# Changing a nanobody against a Dielma fastidiosa acetyltransferase

The surface this nanobody covers on its target, a GNAT family acetyltransferase from Dielma fastidiosa, combines a helical stretch near the N terminus with loops from later in the chain. A computed assessment of each modelled interface, rather than any experiment, stands behind every structure and binding effect described here.

Target sequence: MQRFKMNDEINFDEVVDLYKMAGWQEYCKNLENLRFSFNNSQVKLAVYQDHHCVGFLRALTDYTSIFLIQDLLVHPLYQNRGIGSQLLAKIDEMYPRIRQKQLLCDAVMELKKFYEKNGYVEVGSYNMCSYIKLK

Starting nanobody: QVQLQESGGGLVQAGGSLRLSCAASGIDFDDAVMAWYRQTPGKQRERIAIISGDSLTAYVDSVKGRFTISRDDAKNTMYLQMNSLIPEDTAVYYCNLYYKEGFTRIQFWGRGTQVTVSS

Folding the sequences together gives this model.
Amino acid sequence: MQRFKMNDEINFDEVVDLYKMAGWQEYCKNLENLRFSFNNSQVKLAVYQDHHCVGFLRALTDYTSIFLIQDLLVHPLYQNRGIGSQLLAKIDEMYPRIRQKQLLCDAVMELKKFYEKNGYVEVGSYNMCSYIKLK
Amino acid sequence: QVQLQESGGGLVQAGGSLRLSCAASGIDFDDAVMAWYRQTPGKQRERIAIISGDSLTAYVDSVKGRFTISRDDAKNTMYLQMNSLIPEDTAVYYCNLYYKEGFTRIQFWGRGTQVTVSS
């Protein structure tokens, strides 16, 4: 019953509903901006179950050097069923040669365990750091 | 300071109904997601119903059709109407509020209220 959809196959309104259910309502306060971000992301991947979008990944990439995961979310009632890992695994299958894939997430143990299980490590392990400027 | 307080639990006969309430204070929560969890002894806490700030709802299969989640933002209160109760519904029920603020997930928990369904 699970089905992957990509890019133009994905219904934006169903993704908005997923954002709202996941508590990402800040992203939904300006739907024009969210749609613009959605349309300007080179990679969009969704998991559908029973005709509902239950998982979504949005990323920016130059297809060779960098793959930046901006959003990865799973419907709260479908969590702990491997959907997040399936999204990441599909990305690895589709883009096996991109030099680096990266993301930002909450500094909480649940997410640390999730990303480490999927092969991600904190940048400090490579003697690197990341800088951010917030508006 | 944010506080969540459940009420409405108690003892009820199988087939009966209860309405749980969760009052929130210290937060303006009209954008937040509210949820009900339940926990039986020796098992992990289970999320059973969710309501978004826009009142979108979702339920696990075991309660779908019997339980109804709702919210009254003017009163900062969430509800769970529990109908057609069965002994398997016996648990401590917890109120949860969560949202994402920038890159940080924020959540709060109530203390729980006991629901006991006798056969």
């Amino acid at each position: 019953m699970q089905r992957f959809k990509m890019n133009d196959e994905i219904n934006f309104d169903e993704v908005v509903d997923l954002y709202k259910m996941a508590g990402w309502q800040e992203y939904c306060k300006n739907l024009e901006n969210l749609r613009f971000s959605f349309n300007n992301s080179q990679v969009k991947l969704a998991v559908y179950q029973d005709h509902h979008c239950v998982g979504f990944l949005r990323a920016l990439t130059d297809y060779t050097s960098i793959f930046l995961i901006q959003d990865l979310l799973v419907h709260p009632l479908y969590q702990n069923r491997g959907i997040g890992s399936q999204l990441l695994a599909k990305i690895d299958e589709m883009y096996p040669r991109i030099r680096q894939k990266q993301l930002l997430c909450d500094a909480v143990m649940e997410l640390k365990k999730f990303y480490e299980k999927n092969g991600y490590v904190e940048v400090g392990s490579y003697n690197m750091c990341s800088y951010i400027k917030l508006k | 300071q944010v506080q969540l307080q459940e009420s409405g639990g108690g003892l009820v006969q199988a087939g009966g109904s209860l309405r749980l309430s969760c009052a929130a204070s210290g937060i303006d929560f009209d954008d937040a997601v509210m949820a009900w969890y339940r926990q039986t002894p020796g098992k992990q806490r289970e999320r059973i119903a969710i309501i978004s700030g826009d009142s979108l709802t979702a339920y696990v299969d075991s309660v779908k059709g019997r339980f109804t989640i709702s919210r009254d933002d003017a009163k900062n209160t969430m509800y769970l109407q529990m109908n057609s109760l069965i002994p398997e519904d016996t648990a401590v029920y917890y109120c949860n509020l969560y949202y994402k603020e920038g890159f940080t997930r924020i959540q709060f928990w109530g203390r729980g209220t006991q629901v006991t369904v006798s056969s």

Residues are numbered sequentially along each chain, without an antibody numbering scheme. Initially, the binder's CDR1 meets the target's Gln25 and Lys29, while CDR2 and framework Arg47 cover the target's Asp17, Lys20, Met21, Pro76 and Leu77. CDR3 runs from the target's Gly23 region to Leu104 and Asp106. Each trial changes the incumbent, the best design so far, and is compared with it.

## Trial 1: tyrosine 99 to phenylalanine, threonine 104 to serine

Predicted binding is essentially unchanged, and the starting design stays. With or without its hydroxyl, the binder's ring at 99 only grazes the target's Gly23 and Gln25. Ser104 loses threonine's backbone hydrogen bond to the target's Asp106, apparently at little cost.

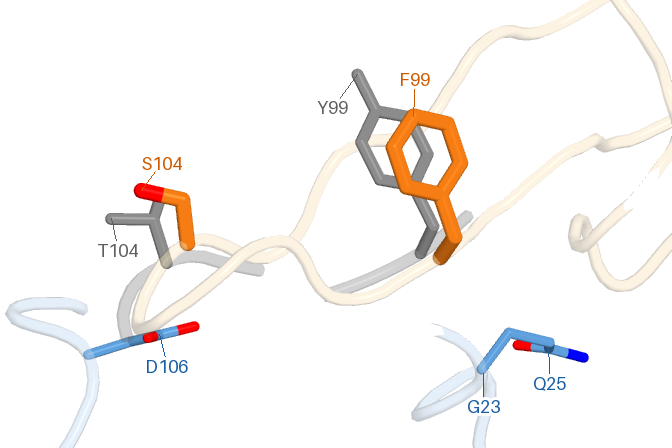
Tyrosine 99 to phenylalanine and threonine 104 to serine near target Gly23, Gln25 and Asp106, with old side chains gray, new ones orange and target residues blue. These views use one predicted model apiece and draw its polar contacts as dashes; the text counts only contacts that most of the models share.

## Trial 2: leucine 56 to valine, phenylalanine 103 to leucine

These changes are predicted to impair binding severely. In the incumbent, Leu56 rests against the target's Asp17 and Lys20, and Phe103 against the target's Leu104. Both replacements are smaller and may leave gaps, but the variant cannot be placed reliably on the target.

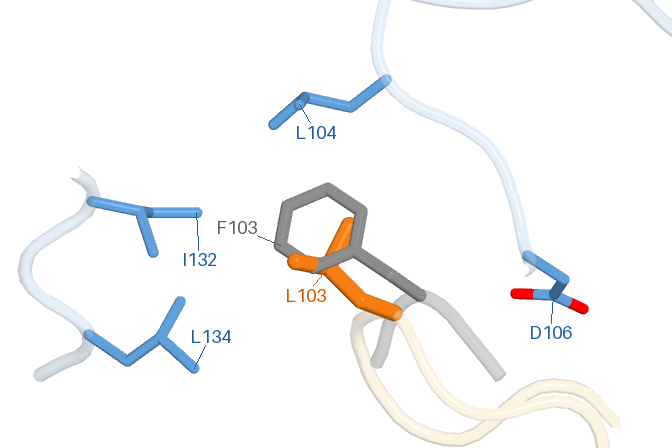
Phenylalanine 103 to leucine beside target Leu104, Asp106, Ile132 and Leu134.

## Trial 3: valine 33 to tyrosine, threonine 104 to histidine

The pair is predicted to impair binding greatly, and no dependable complex emerges. The binder's Val33 in CDR1 lies just at the edge of contact with the target's Lys20, Met21, Gly23 and Gln25, where a tyrosine may not fit. Histidine could also disturb the backbone bond to the target's Asp106.

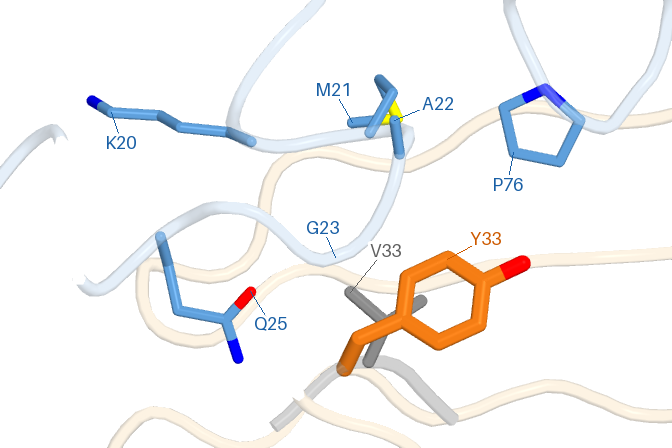
Valine 33 to tyrosine near target Lys20, Met21, Gly23 and Gln25.

## Trial 4: leucine 56 to phenylalanine, threonine 104 to valine

A large impairment of binding is predicted, with the binder's placement uncertain. A rigid ring may suit the target's Asp17 and Lys20 less well than leucine does. Valine keeps threonine's shape beside the target's Asp106 but lacks its hydroxyl. Either change could be responsible.

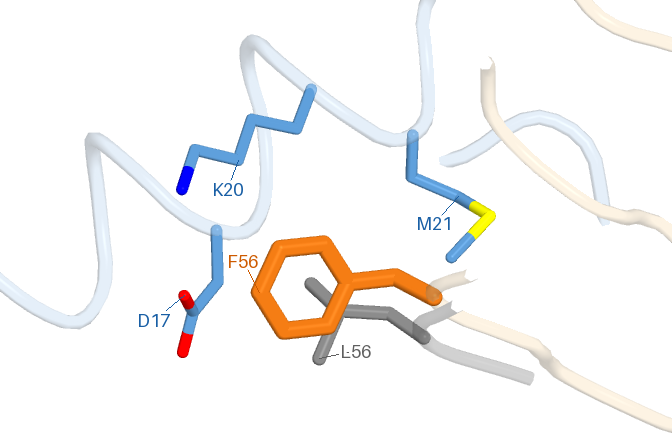
Leucine 56 to phenylalanine beside target Asp17, Lys20 and Met21.

## Trial 5: serine 52 to lysine, tyrosine 98 to aspartate

Together these are predicted to impair binding sharply, leaving no trustworthy model of the complex. The binder's Ser52 touches the target's Lys20, so lysine would add bulk and like charge. Tyr98 covers the target's Ala22 and Gly23 and hydrogen bonds to the backbone of Met21; aspartate would replace that ring with a charge that is costly to bury.

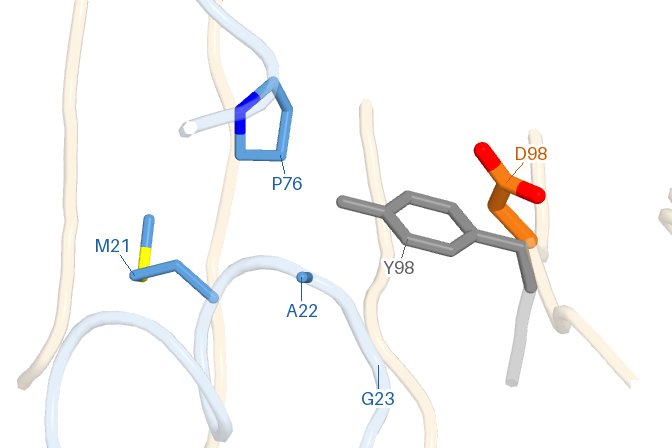
Tyrosine 98 to aspartate, with the variant laid onto the earlier design's pose, near target Met21, Ala22 and Gly23.

## Trial 6: glycine 102 to phenylalanine, phenylalanine 103 to lysine

This variant is predicted to improve binding and becomes the incumbent. The binder's Gly102 only brushed the target's Tyr27. Phe102 lies against the target's Leu104, Ile132 and Leu134, a hydrophobic patch well suited to a ring, and its backbone hydrogen bonds to Glu26 and Tyr27.

The binder's Lys103 retains the old contact with the target's Leu104, hydrogen bonds to the backbone of Gln70 and pairs backbone to backbone with Asp106. These gains plausibly outweigh the loss of the salt bridge from the binder's Asp31 to the target's Lys29, although the two changes cannot be credited separately.

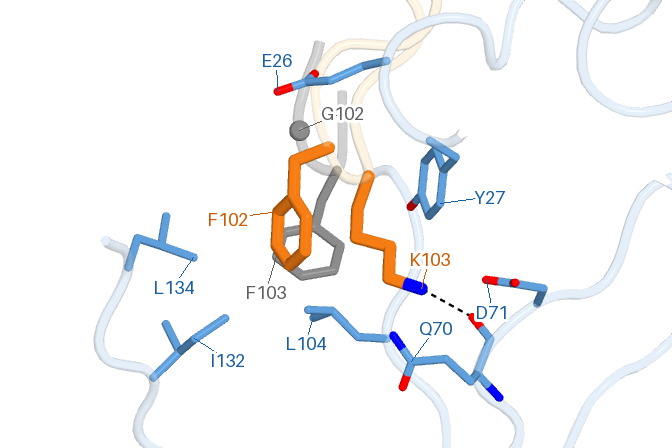
Glycine 102 to phenylalanine and phenylalanine 103 to lysine among target Tyr27, Gln70, Leu104, Ile132 and Leu134.

## Trial 7: valine 33 to tyrosine, lysine 100 to tyrosine

The two tyrosines are predicted to impair binding heavily, and the complex cannot be modelled with assurance. The incumbent's Val33 now sits against the target's Gly23. Its Lys100 in CDR3 forms a backbone hydrogen bond with the same glycine and lies along the target's Trp24 and Tyr27. Rings may crowd both sites.

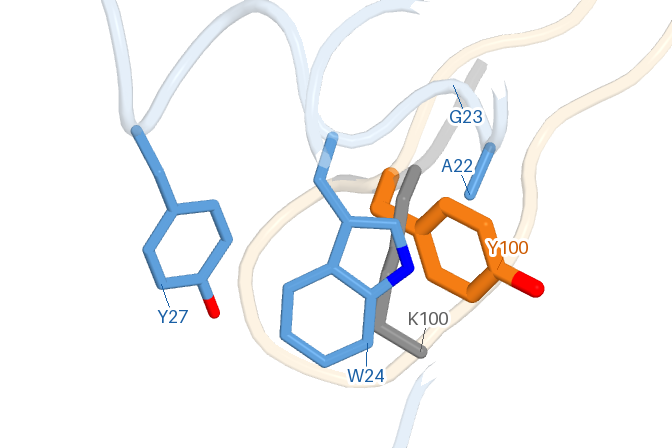
Lysine 100 to tyrosine near target Gly23, Trp24 and Tyr27.

## Trial 8: serine 52 to arginine, aspartate 54 to glutamate

Binding is predicted to be badly impaired, with no reliable placement. Both binder positions contact the target's Lys20, Asp54 through a salt bridge. Glutamate preserves the negative charge, so suspicion falls more on arginine, which, like lysine earlier, is long and positive.

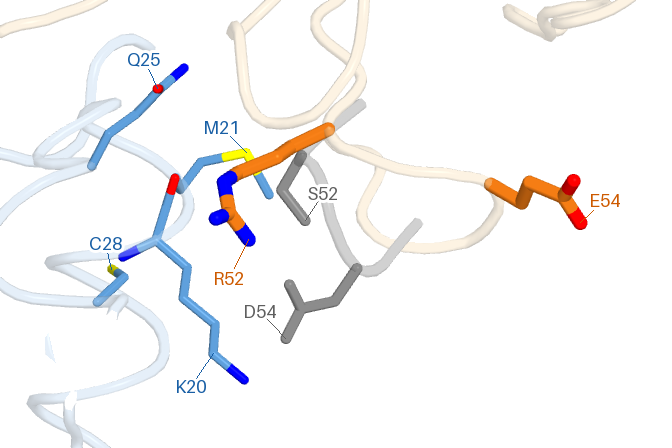
Serine 52 to arginine and aspartate 54 to glutamate near target Lys20 and Met21.

## Trial 9: leucine 56 to tyrosine, glutamate 101 to valine

This combination is predicted to impair binding. The binder's Tyr56 gives up leucine's contact with the target's Asp17 and only skims Met21. Val101 loses glutamate's slight touch on the target's Glu26, and the neighbouring Lys100 leaves the target's Tyr27. Both loops appear to fit more loosely.

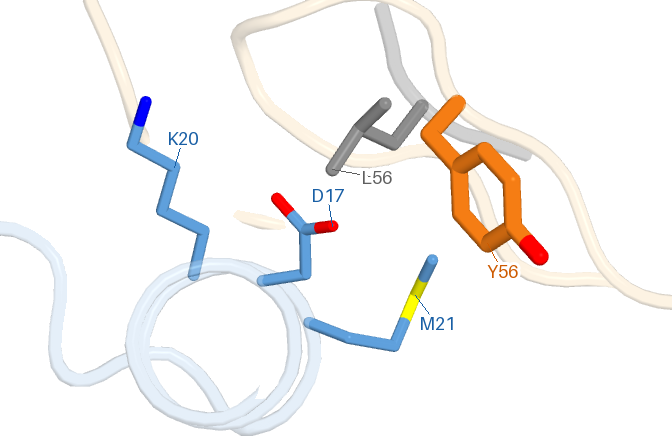
Leucine 56 to tyrosine near target Asp17, Lys20 and Met21.

## Trial 10: isoleucine 50 to glycine, lysine 100 to valine

The smaller residues are predicted to impair binding. The binder's Ile50 fills the space against the target's Met21, Pro76 and Leu77, which glycine largely vacates. Val100 keeps the backbone bond to the target's Gly23 and contact with Trp24, but misses Tyr27. Hydrogen bonds from the binder's Asp31, Arg47 and Phe102 also disappear, and a new salt bridge from Lys103 to the target's Asp71 evidently does not compensate.

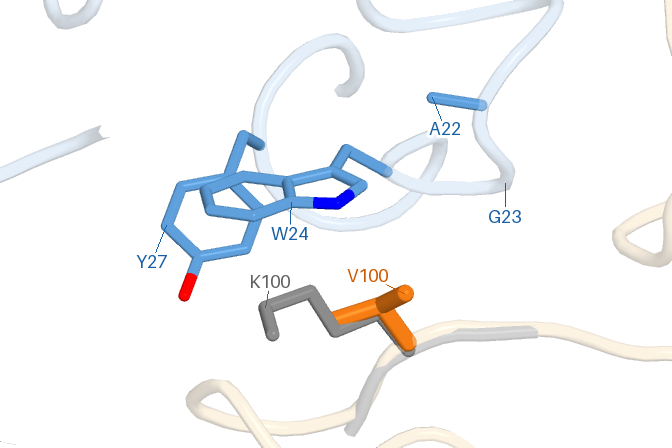
Lysine 100 to valine beside target Gly23, Trp24 and Tyr27.

## Trial 11: aspartate 54 to glutamate, lysine 100 to threonine

Here the changes are predicted to impair binding. The binder's Glu54 preserves the salt bridge to the target's Lys20. Thr100 adds a hydrogen bond to the backbone of the target's Gly23 but, like valine, misses Tyr27, and the binder's Val33 loses Gly23. Lysine's reach may matter, though with salt bridges gained to the target's Lys29 and Asp71, the contacts explain the result only partly.

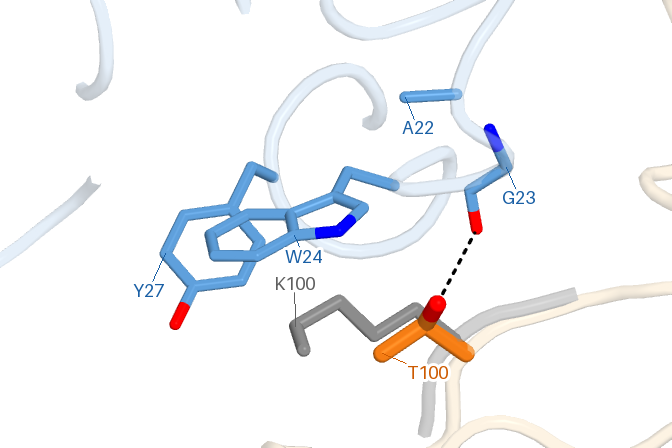
Lysine 100 to threonine beside target Gly23, Trp24 and Tyr27.

## Trial 12: isoleucine 50 to leucine, serine 52 to alanine

These conservative changes are predicted to improve binding, and both are carried forward. The binder's Leu50 covers the target's Met21, Pro76 and Leu77 as isoleucine did. Ala52 keeps contact with the target's Lys20 and adds Met21, whose nonpolar side chain probably suits a methyl group better than a hydroxyl. The binder's Val33 shifts from the target's Gly23 to Met21, and Asp31 trades the target's Gln25 for a salt bridge with Lys29.

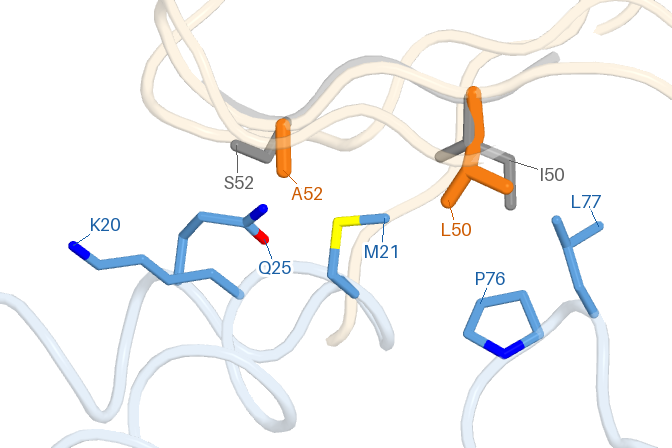
Isoleucine 50 to leucine and serine 52 to alanine near target Lys20, Met21, Pro76 and Leu77.

## Trial 13: aspartate 30 to histidine, leucine 56 to aspartate

The variant is predicted to impair binding. In CDR1, His30 loses aspartate's marginal contact with the target's Gln25. The likelier cause is the binder's Asp56, which replaces leucine's packing with a negative charge close to the target's Asp17. The binder's Ala52 also parts from the target's Lys20, although Asp54 regains its salt bridge there.

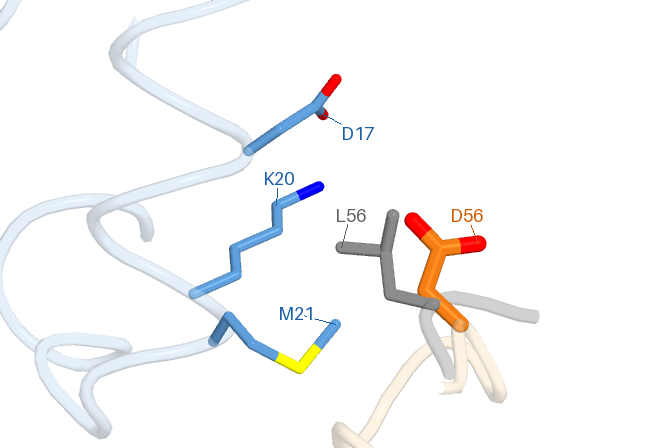
Leucine 56 to aspartate near target Asp17, Lys20 and Met21.

## Trial 14: leucine 50 to isoleucine, arginine 105 to lysine

Little change in binding is predicted, so the incumbent stands. Either isomer at binder position 50 covers the target's Met21, Pro76 and Leu77, hinting that alanine mattered more in trial 12. Lys105 keeps the backbone hydrogen bond to the target's Asp106 but loses arginine's salt bridge to Glu110, which seems dispensable.

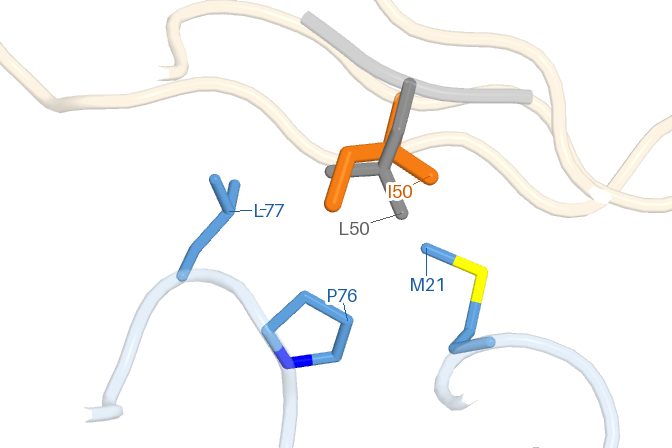
Leucine 50 to isoleucine against target Met21, Pro76 and Leu77.

## Trial 15: tyrosine 98 to arginine, tyrosine 99 to asparagine

Replacing both rings is predicted to impair binding drastically and yields no credible complex. The binder's Tyr99 hardly reaches the target's Gly23, whereas Tyr98 covers Ala22 and Gly23. As with aspartate, a charge may be a poor substitute for a flat ring over these small residues.

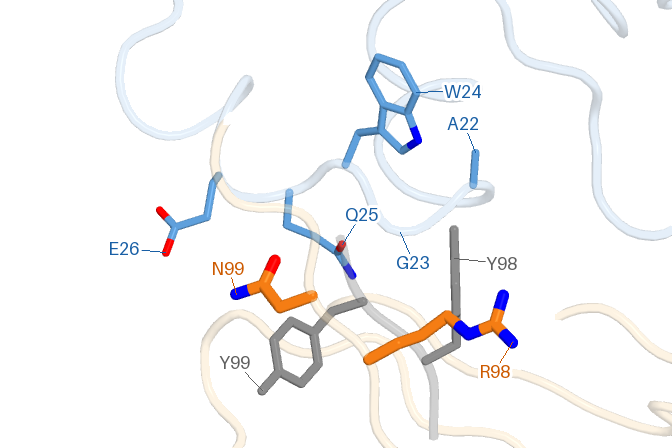
Tyrosine 98 to arginine and tyrosine 99 to asparagine near target Ala22, Gly23 and Trp24.

## Trial 16: aspartate 30 to tyrosine, leucine 56 to valine

This pair is predicted to impair binding strongly. The binder's Tyr30 loses the faint contact with the target's Gln25, and Val56 leaves the target's Asp17 and Lys20 for Met21. Contacts are gained with the target's Lys20, Met21 and Leu77 elsewhere, so the size of the loss is not well explained.

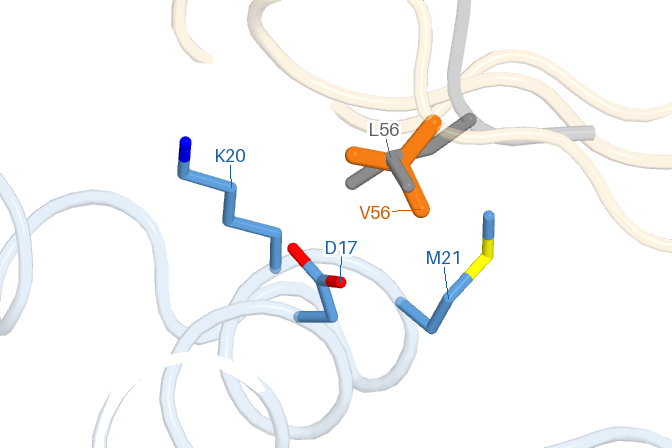
Leucine 56 to valine near target Asp17, Lys20 and Met21.

## Trial 17: tyrosine 98 to phenylalanine, threonine 104 to arginine

The changes are predicted to improve binding and are adopted. The binder's Phe98 covers the target's Ala22 and Gly23 as tyrosine did, and Arg104 lies against the target's Asp106 as threonine did. Shedding a hydroxyl or placing positive charge near an aspartate could help, but the unchanged contacts establish neither explanation.

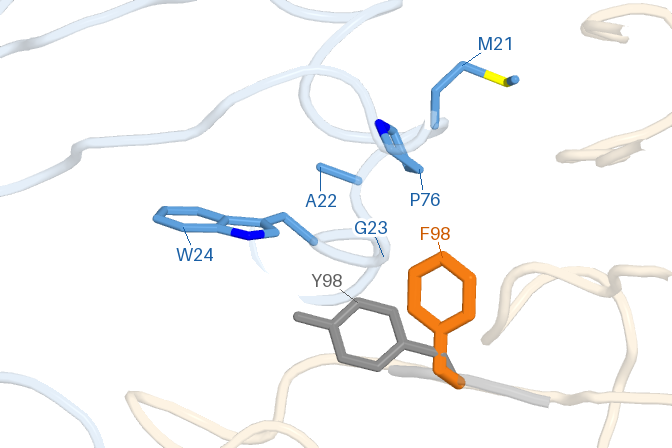
Tyrosine 98 to phenylalanine beside target Met21, Ala22 and Gly23.

## What the target asks of a binder

The best design combines the changes of trials 6, 12 and 17. Its interface is modelled confidently, and it is predicted to bind far better than the starting nanobody.

Final nanobody: QVQLQESGGGLVQAGGSLRLSCAASGIDFDDAVMAWYRQTPGKQRERIALIAGDSLTAYVDSVKGRFTISRDDAKNTMYLQMNSLIPEDTAVYYCNLFYKEFKRRIQFWGRGTQVTVSS

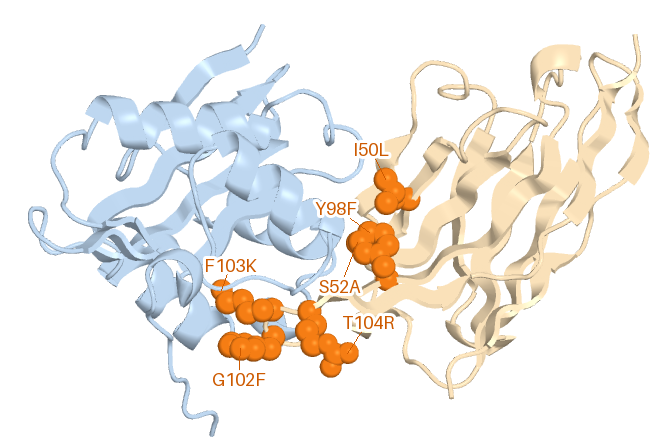
The final complex, with the target pale blue, the binder pale orange and side chains that differ from the start as orange spheres.

Because changes came in pairs, single-position preferences are inferences. Around the target's Met21, Pro76 and Leu77, the predictions favor nonpolar binder residues of modest size: valine at 33, leucine or isoleucine at 50, alanine at 52 and leucine at 56. Framework Arg47 bonds to the backbone of the target's Pro76, and the binder's Asp31 pairs with the target's Lys29.

In CDR3, they favor an aromatic ring at 98 over the target's Ala22 and Gly23, lysine at 100 along Trp24, and phenylalanine at 102 against Leu104, Ile132 and Leu134. The binder's Lys103, Arg104 and Arg105 meet the target's Asp106, largely through backbone hydrogen bonds.

The predictions argue against tyrosine at binder position 33, glycine at 50, long positive side chains at 52 and charge at 98. Every variant that replaces Leu56 or Lys100 also fares worse, so both are best retained.